Mutating a nanobody against a Treponema hydrolase

Our starting design was a nanobody of 123 residues, modelled with its three CDR loops and part of its framework lying against a helix and the loop that follows it. That surface belongs to the target, L-2-amino-thiazoline-4-carboxylic acid hydrolase from an unclassified Treponema.

Here is the target sequence: MANIVNVPSIKEEKIDLARMCIEHRATWMALTYEEMEKAGMDAEKITRAAVKRCGNIHGLGIKARCSDPSDVTVFNEVFLFEDGKKNFEINVTDVDKKHLNAEFHYCALVAAWQKLGLSKEKIELFCDIAMDGDRGIAESMGLKFELGDTISHGCATCKLEFRK

And here is the starting nanobody: QVQLVESGGGLVQAGGSLRLSCAASGANIIVLDWTWFRQAPGKEREFVAAVERFSSSPTYLPSVKGRFTISRDNAKNTVYLQMSSLKPEDTAVYYCGGVVINRDNIADSKLYWGQGTQVTVSS

Here is the predicted structure of the unmutated complex.
Amino acid sequence: MANIVNVPSIKEEKIDLARMCIEHRATWMALTYEEMEKAGMDAEKITRAAVKRCGNIHGLGIKARCSDPSDVTVFNEVFLFEDGKKNFEINVTDVDKKHLNAEFHYCALVAAWQKLGLSKEKIELFCDIAMDGDRGIAESMGLKFELGDTISHGCATCKLEFRK
Amino acid sequence: QVQLVESGGGLVQAGGSLRLSCAASGANIIVLDWTWFRQAPGKEREFVAAVERFSSSPTYLPSVKGRFTISRDNAKNTVYLQMSSLKPEDTAVYYCGGVVINRDNIADSKLYWGQGTQVTVSS
Repeated sequence: MANIVNVPSIKEEKIDLARMCIEHRATWMALTYEEMEKAGMDAEKITRAAVKRCGNIHGLGIKARCSDPSDVTVFNEVFLFEDGKKNFEINVTDVDKKHLNAEFHYCALVAAWQKLGLSKEKIELFCDIAMDGDRGIAESMGLKFELGDTISHGCATCKLEFRK
Repeated sequence: QVQLVESGGGLVQAGGSLRLSCAASGANIIVLDWTWFRQAPGKEREFVAAVERFSSSPTYLPSVKGRFTISRDNAKNTVYLQMSSLKPEDTAVYYCGGVVINRDNIADSKLYWGQGTQVTVSS
């Protein structure tokens, strides 16, 4: 059972502020999830639907700014803009007109869930639920999304792919 | 259903100014993101400017940055493009686009486009 290792290497005031906001929304998600469970609701189904719907809206916004929405290199430029990549310490490992591969080296969502003392199993679940945002983005762009390794499973990075 | 309608286009001399408007109409809608594109005859369409739902900083095509200003009026469901220091190269049909949320049915939420307004900059 691999331990979660999630250590940031970038220390900048605006990145620290952005990460605080990311941790705050992660905390809201976790507490809302818990309240849904206490109410006897299907917390996973409801949370996944909400996260994916947010991703669908986000993806429409990205599409609105793509000069050519069928070109994944344009998607990469809009979605993974330079300053935004610092929040999750993202490295684009490969990109062309048909696909984008990226590695996230830090996850502020996981950091928040670790601070809340959630079990490893719960953090793994919440990480996958958060990826419904990326699945929603992909859906709005007409792309397929694949999730490989994740930090929540004890891997060094999260590996994401968007492809035609 | 949802309609986006541009106005404010016309003929202007180089160095002049124009203000484009685009209004969204429809029942129970919210426009989150606005965008402007342009297309000159025989050219591919080109991104001009956008303002996002969660950003305080608009995005601009580099060649128009400093000359064009995008702004929005949420109460009127309207976006504006203030164009100044216009050049003949800015001649195009300008299209607005909007990411529109239909609060009654998310499946109807999508990116909508207007029919365009002509901007002609004479030398």

Every structure and effect I describe was computed, not measured, and rests on how a predicted interface was rated. Numbering runs sequentially along each chain and follows no antibody scheme.

At one end of the site, the binder's Ile106 lay against target Arg53. The binder's Ile101 and its own Arg53 met target Ile57, while its Val99 rested on target Leu60. Further along, binder Leu111 covered target Lys63 and Ala64, and binder Thr35 made a hydrogen bond to that alanine's backbone. Target Arg65 sat against the binder's Phe47, Ala50 and Glu52, forming a salt bridge with the glutamate. Beyond the helix, binder Phe37 reached target Ser67.

Each mutant was built on, and compared with, the best design up to that point, which I'll call the parent sequence.

The mutant with Glu52Leu, Arg53Ser and Val99Thr looked, in the prediction, like a far worse binder than the parent sequence. In CDR2 it gave up the charge that paired with target Arg65 and the long side chain on target Ile57, and in CDR3 it put a hydroxyl where valine had met target Leu60. The mutant could not be placed reliably on the target, and we can't assign that to any one mutation.

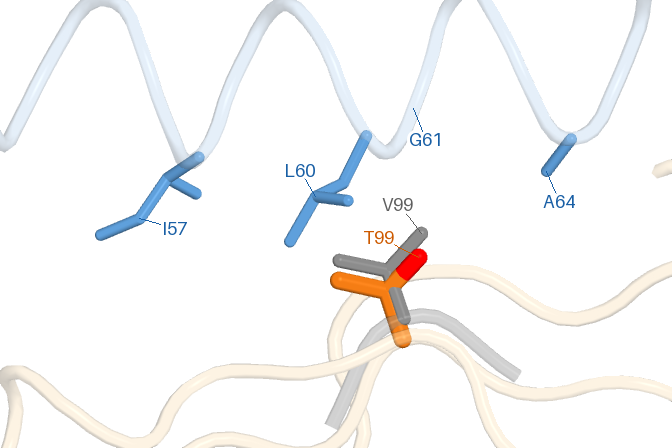
Val99Thr is shown near target Ile57, Leu60, Gly61 and Ala64, with the old side chain in gray, the new one in orange and the target's residues in blue. Only one of the repeated predictions is pictured each time, with dashes for its possible hydrogen bonds; some don't hold up in repeat predictions, and the text doesn't count them.

Ser109Val, in CDR3, appeared to improve predicted binding. The serine had only grazed target Leu60, whereas the valine settled against both Leu60 and Ile57. A nonpolar side chain presumably suited this greasy patch better than a small polar one. Binder Glu52 lost its close packing against target Arg65, but Val109 was carried forward.

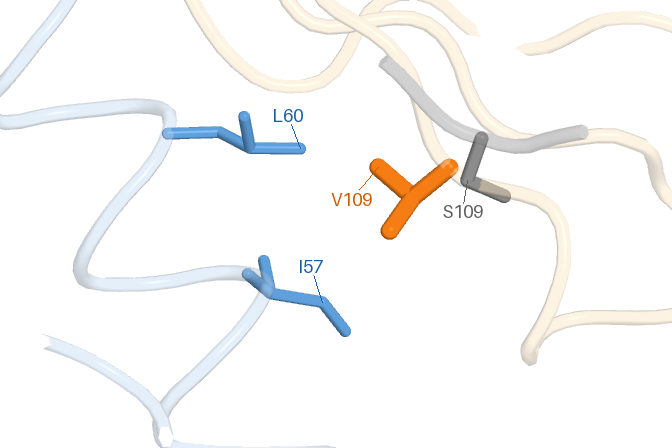
Ser109Val is shown beside target Ile57 and Leu60.

What was modelled next was Val99Thr with Val109Phe, and the pair appeared to impair binding severely. Both valines had rested on target Leu60, and without them no dependable arrangement emerged. Added polarity at 99 or added bulk at 109 could have been responsible. Val99Thr had now featured in two heavy losses, though never alone.

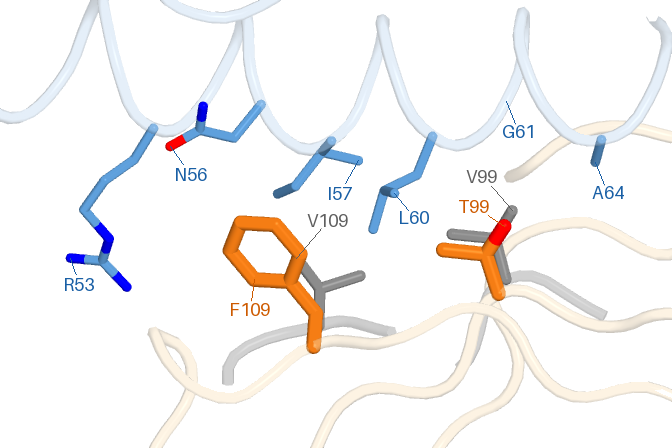
Val109Phe and Val99Thr are shown with target residues including Ile57, Leu60 and Gly61.

With Arg53Phe, Ser55Gly and Ile106Leu in place, binding was predicted to be stronger than for the parent sequence. The new phenylalanine lay on target Ile57 as the arginine had, plausibly offering it a more hydrophobic partner. Binder position 55 had no lasting contact before or after, and Leu106 only brushed target Arg53. Nearby, binder Phe54 gained contact with target His58, and binder Glu52 closed up against target Arg65 again. All three mutations were kept, and their contributions can't be separated.

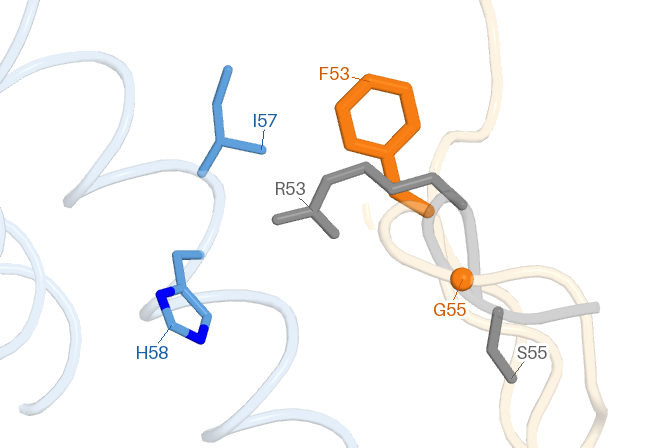
Arg53Phe and Ser55Gly are shown with target Ile57 and His58.

The Leu32Arg mutant was computed to be a much worse binder than the parent sequence. This CDR1 position still touched target Ile57, but binder Phe54 came away from target His58, and binder Glu52 lost its packing on target Arg65. A likely reading is that a long, charged side chain fitted poorly against the isoleucine and unsettled CDR2.

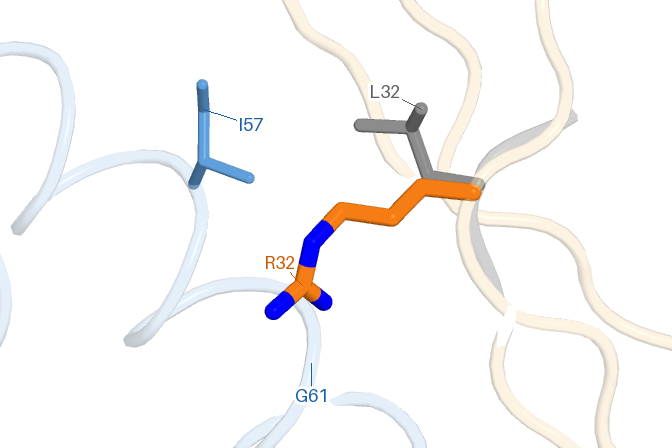
Leu32Arg is shown near target Ile57 and Gly61.

Swapping in Phe53Gly, Phe54Ile and Lys110Phe left the nanobody a far weaker predicted binder. The two CDR2 rings had together covered target Ile57 and His58, and neither replacement held a steady contact. Binder Glu52 also loosened against target Arg65. Position 110 in CDR3 just skimmed target Leu60 either way, so the missing rings are the more probable cause.

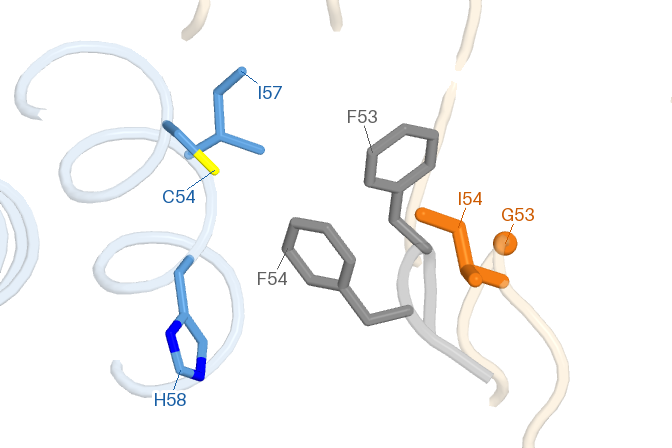
Phe54Ile and Phe53Gly are shown with target Cys54, Ile57 and His58.

The mutant carrying Phe53Ile and Leu111Ser looked like a far poorer binder when modelled. It replaced the ring on target Ile57 and shrank the leucine spanning target Lys63 and Ala64 to a small polar residue. Lost nonpolar cover would be a reasonable explanation, but the complex was too uncertain for us to read any new contacts.

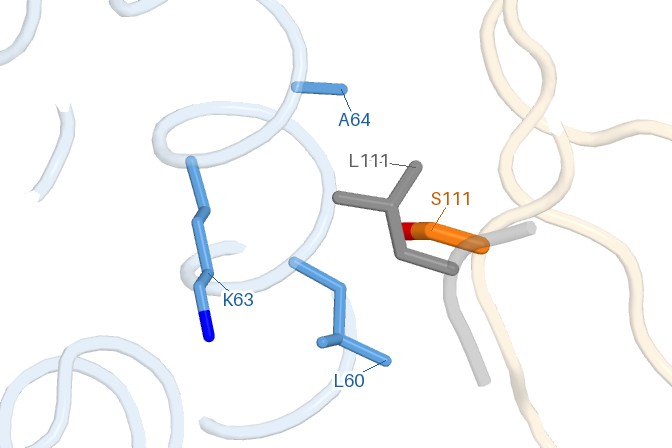
Leu111Ser is shown beside target Leu60, Lys63 and Ala64.

Glu52Leu with Phe54Tyr appeared to impair predicted binding. The leucine still lay against target Arg65 but could not form the salt bridge. The tyrosine, only a hydroxyl larger than phenylalanine, left target Ile57 and His58 and made just a glancing contact with target Cys54. Either loss might account for the result.

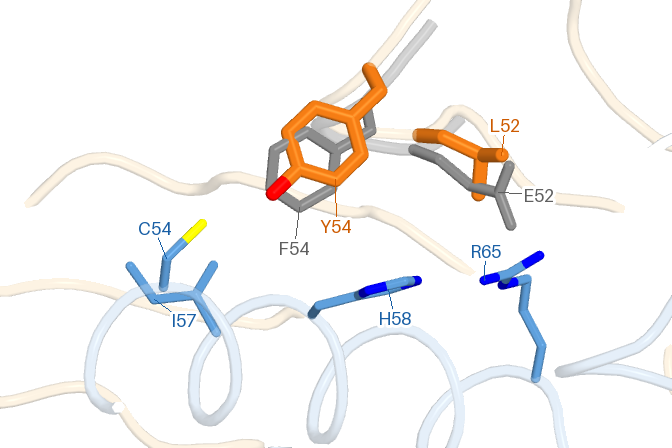
Phe54Tyr and Glu52Leu are shown with target Cys54, Ile57, His58 and Arg65.

Asp33Ala and Phe54Asn were modelled together, and they appeared to weaken binding greatly. The aspartate in CDR1 had only lightly touched target Gly61, while the phenylalanine had lain across target Ile57 and His58. Neither new residue stayed in contact. I would suspect the ring first, since it had more contact to lose.

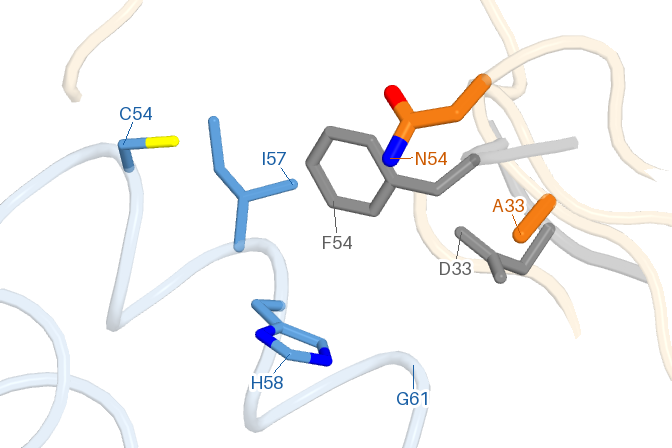
Phe54Asn and Asp33Ala are shown with target Cys54, Ile57, His58 and Gly61.

With Ser57Arg and Pro58Thr in CDR2, computed binding was stronger than for the parent sequence. Neither original residue had engaged the target steadily, nor did the threonine. The new arginine came close to target Arg65, where like charges would ordinarily repel, so these contacts don't explain the gain. Both mutations joined the parent sequence.

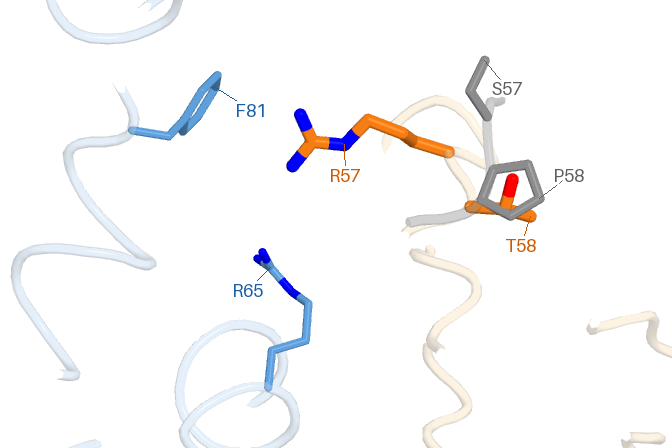
Ser57Arg and Pro58Thr are shown with target Arg65 and Phe81.

The single mutant Phe53Gly was predicted to be a worse binder than the parent sequence. In that parent the ring only grazed target Ile57. Yet glycine lost more than this touch, because binder Leu32 also left target Ile57 and binder Phe54 left target His58. The ring may therefore have supported its neighbours, or glycine may have made the loop too flexible.

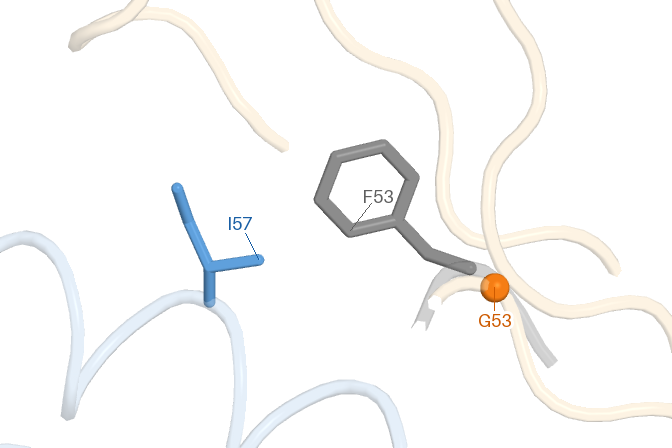
Phe53Gly is shown beside target Ile57.

Introducing Val109Ile and Leu111Val gave a nanobody expected to bind more weakly. The isoleucine kept the contacts with target Ile57 and Leu60. The shorter residue at 111 stayed on target Ala64 but traded Lys63 for Leu60. Elsewhere, binder Thr35 lost its hydrogen bond to target Ala64, and binder Ala107 parted from target Arg53. Both mutations were hydrophobic swaps, which suggests that shape mattered too.

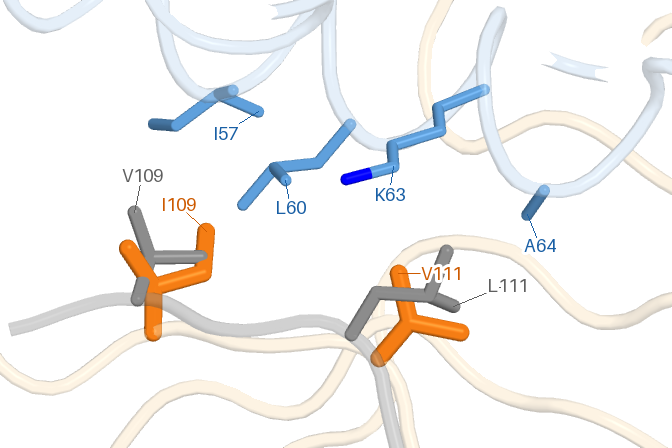
Leu111Val and Val109Ile are shown with target Ile57, Leu60, Lys63 and Ala64.

The mutant with Glu52Lys and Leu106Trp looked like a much worse binder in the prediction. The salt bridge to target Arg65 became a meeting of two positive charges. Binder Arg57 moved away from that arginine, and binder Phe54 slipped off target Ile57. The tryptophan, like the leucine, scarcely reached target Arg53, so the charge reversal is the likelier cause.

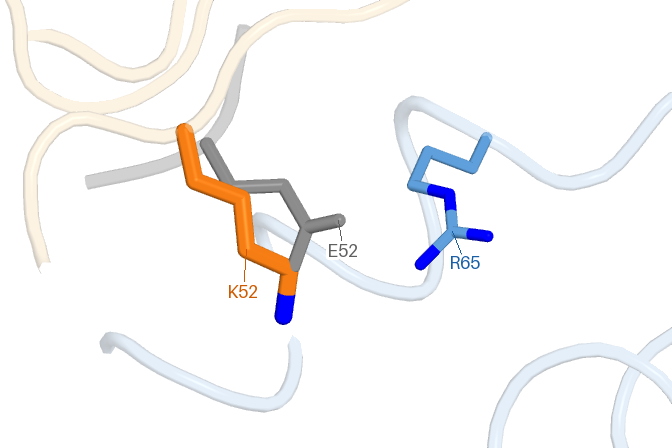
Glu52Lys is shown beside target Arg65.

Leu106Glu, Val109His and Lys110Phe together appeared to reduce modelled binding. The glutamate did form a salt bridge with target Arg53, while position 110 remained marginal. But the histidine lay on target Arg53 and Ile57, abandoning Leu60. Binder Phe37 also lost target Ala64 and Cys66, and binder Phe54 lost target Ile57. The new charge pair seemingly could not make up for the lost packing.

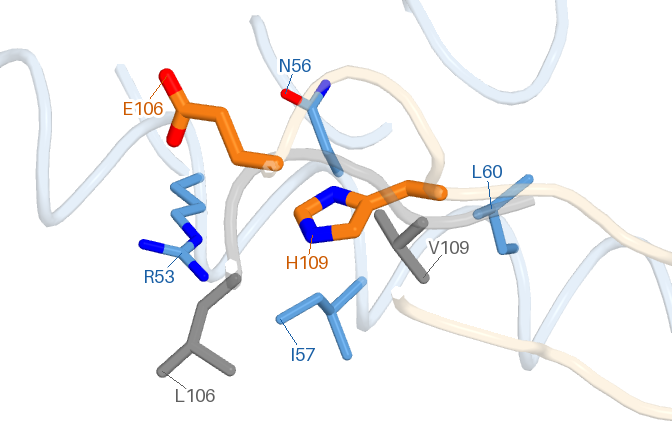
Val109His and Leu106Glu are shown with target Arg53, Asn56, Ile57 and Leu60.

The mutant combining Ile30Ser, Arg103Glu and Asn105Asp was computed to be a better binder than the parent sequence. None of these CDR1 and CDR3 positions held a steady target contact before or after, although binder Phe53 now sat more fully on target Ile57. The effect may have been indirect, through loop shape or added negative charge near a site with several basic residues, but the contacts can't settle that. All three were carried forward.

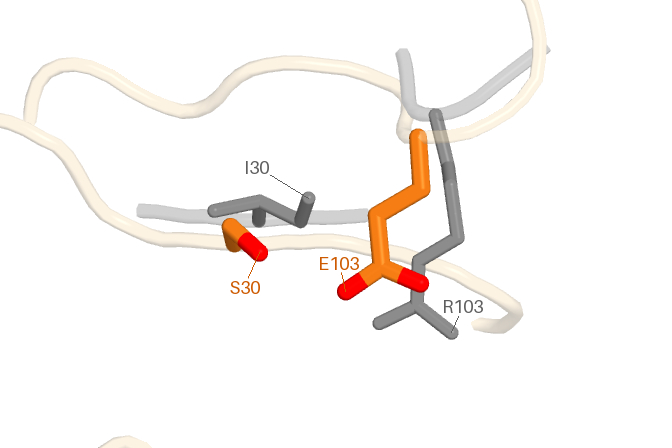
Ile30Ser and Arg103Glu are shown, with no target residue near enough to draw.

Swapping in Val99Leu left the nanobody a weaker predicted binder. The leucine still met target Leu60, but in CDR1, Leu32 lost target Ile57 and Asp33 lost target Gly61. The longer side chain perhaps held that loop away from the helix.

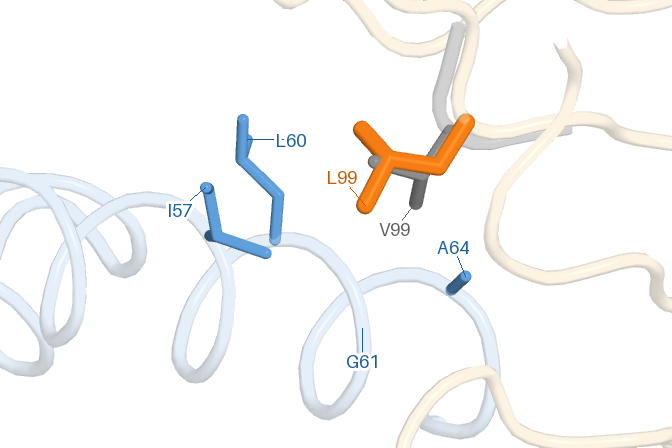
Val99Leu is shown with target Ile57, Leu60, Gly61 and Ala64.

The mutant with Thr35Asn and Phe54Pro looked, as modelled, like a worse binder than the parent sequence. The asparagine stayed against target Ala64 without the threonine's hydrogen bond, and the proline kept neither of the ring's contacts with target Ile57 and His58. Binder Asp33 left target Gly61 and formed a salt bridge with target Arg65, which apparently did not compensate.

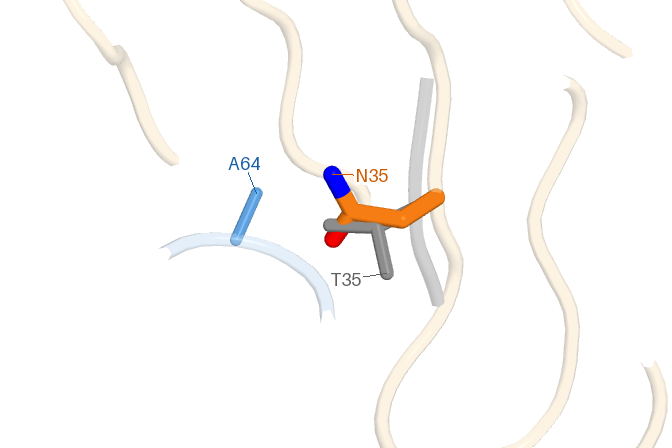
Thr35Asn is shown beside target Ala64.

Asp33Leu, Ala50Ser and Leu111Ile appeared to impair predicted binding. Each position kept its target partners, with the leucine adding Arg65 to Gly61, the serine remaining on Arg65, and the isoleucine adding Leu60 to Lys63 and Ala64. However, binder Leu32 and Phe53 both left target Ile57, and binder Glu52 lost its packing against target Arg65. The local gains may have come at the expense of the wider fit.

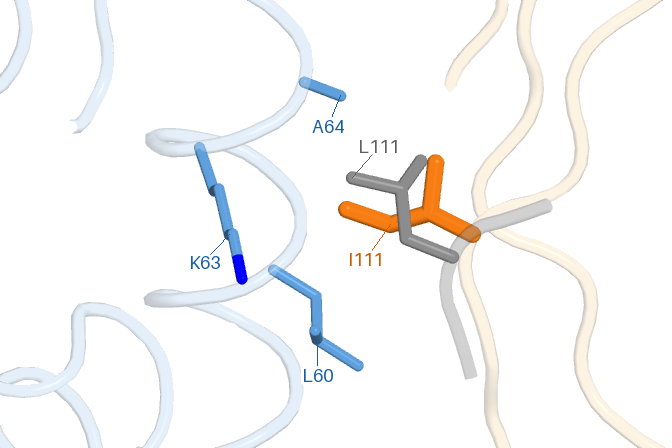
Leu111Ile is shown with target Leu60, Lys63 and Ala64.

The best design overall therefore carried Ile30Ser, Arg53Phe, Ser55Gly, Ser57Arg, Pro58Thr, Arg103Glu, Asn105Asp, Ile106Leu and Ser109Val. It was predicted to bind far better than the starting nanobody, and its interface was modelled with confidence.

Here is its sequence: QVQLVESGGGLVQAGGSLRLSCAASGANISVLDWTWFRQAPGKEREFVAAVEFFGSRTTYLPSVKGRFTISRDNAKNTVYLQMSSLKPEDTAVYYCGGVVINEDDLADVKLYWGQGTQVTVSS

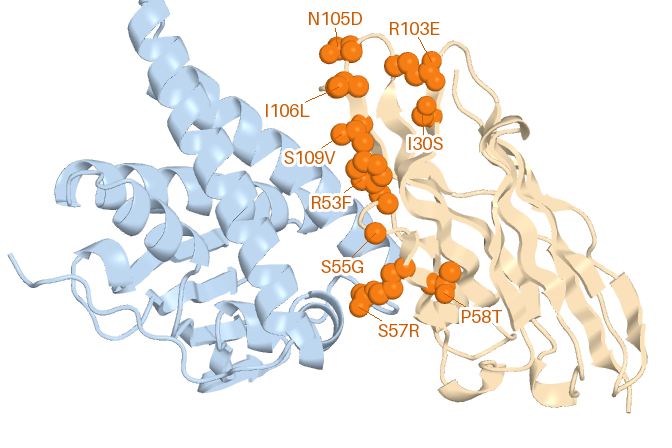
The whole final complex is shown with the target in pale blue, the binder in pale orange and the side chains that differ from the start as orange spheres.

So what does this target want from a binder? The predictions favored well-fitted nonpolar cover for target Ile57, His58 and Leu60, supplied by the binder's Leu32, the rings of Phe53 and Phe54, and the compact Val99 and Val109. Single mutants supported the choices at 32, 53, 99 and 109. The case for Phe54 came from combined mutations, as did the case for leucine at 111 over target Lys63 and Ala64, and for threonine at 35 to bond with that alanine's backbone.

Around target Arg65, the predictions favored an acidic side chain at binder position 52, alongside Phe47 and a small Ala50, with binder Phe37 on the adjoining target loop. Binder Arg57 was accommodated nearby and lay against target Phe81 in the final design, though its own contribution was never isolated.

The things to avoid, on these predictions, were a positive charge at binder position 32 or 52, loss of either CDR2 ring, and changes in size or polarity from the valines at 99 and 109 or the leucine at 111. New salt bridges and extra contacts were not favored when established packing was lost along with them.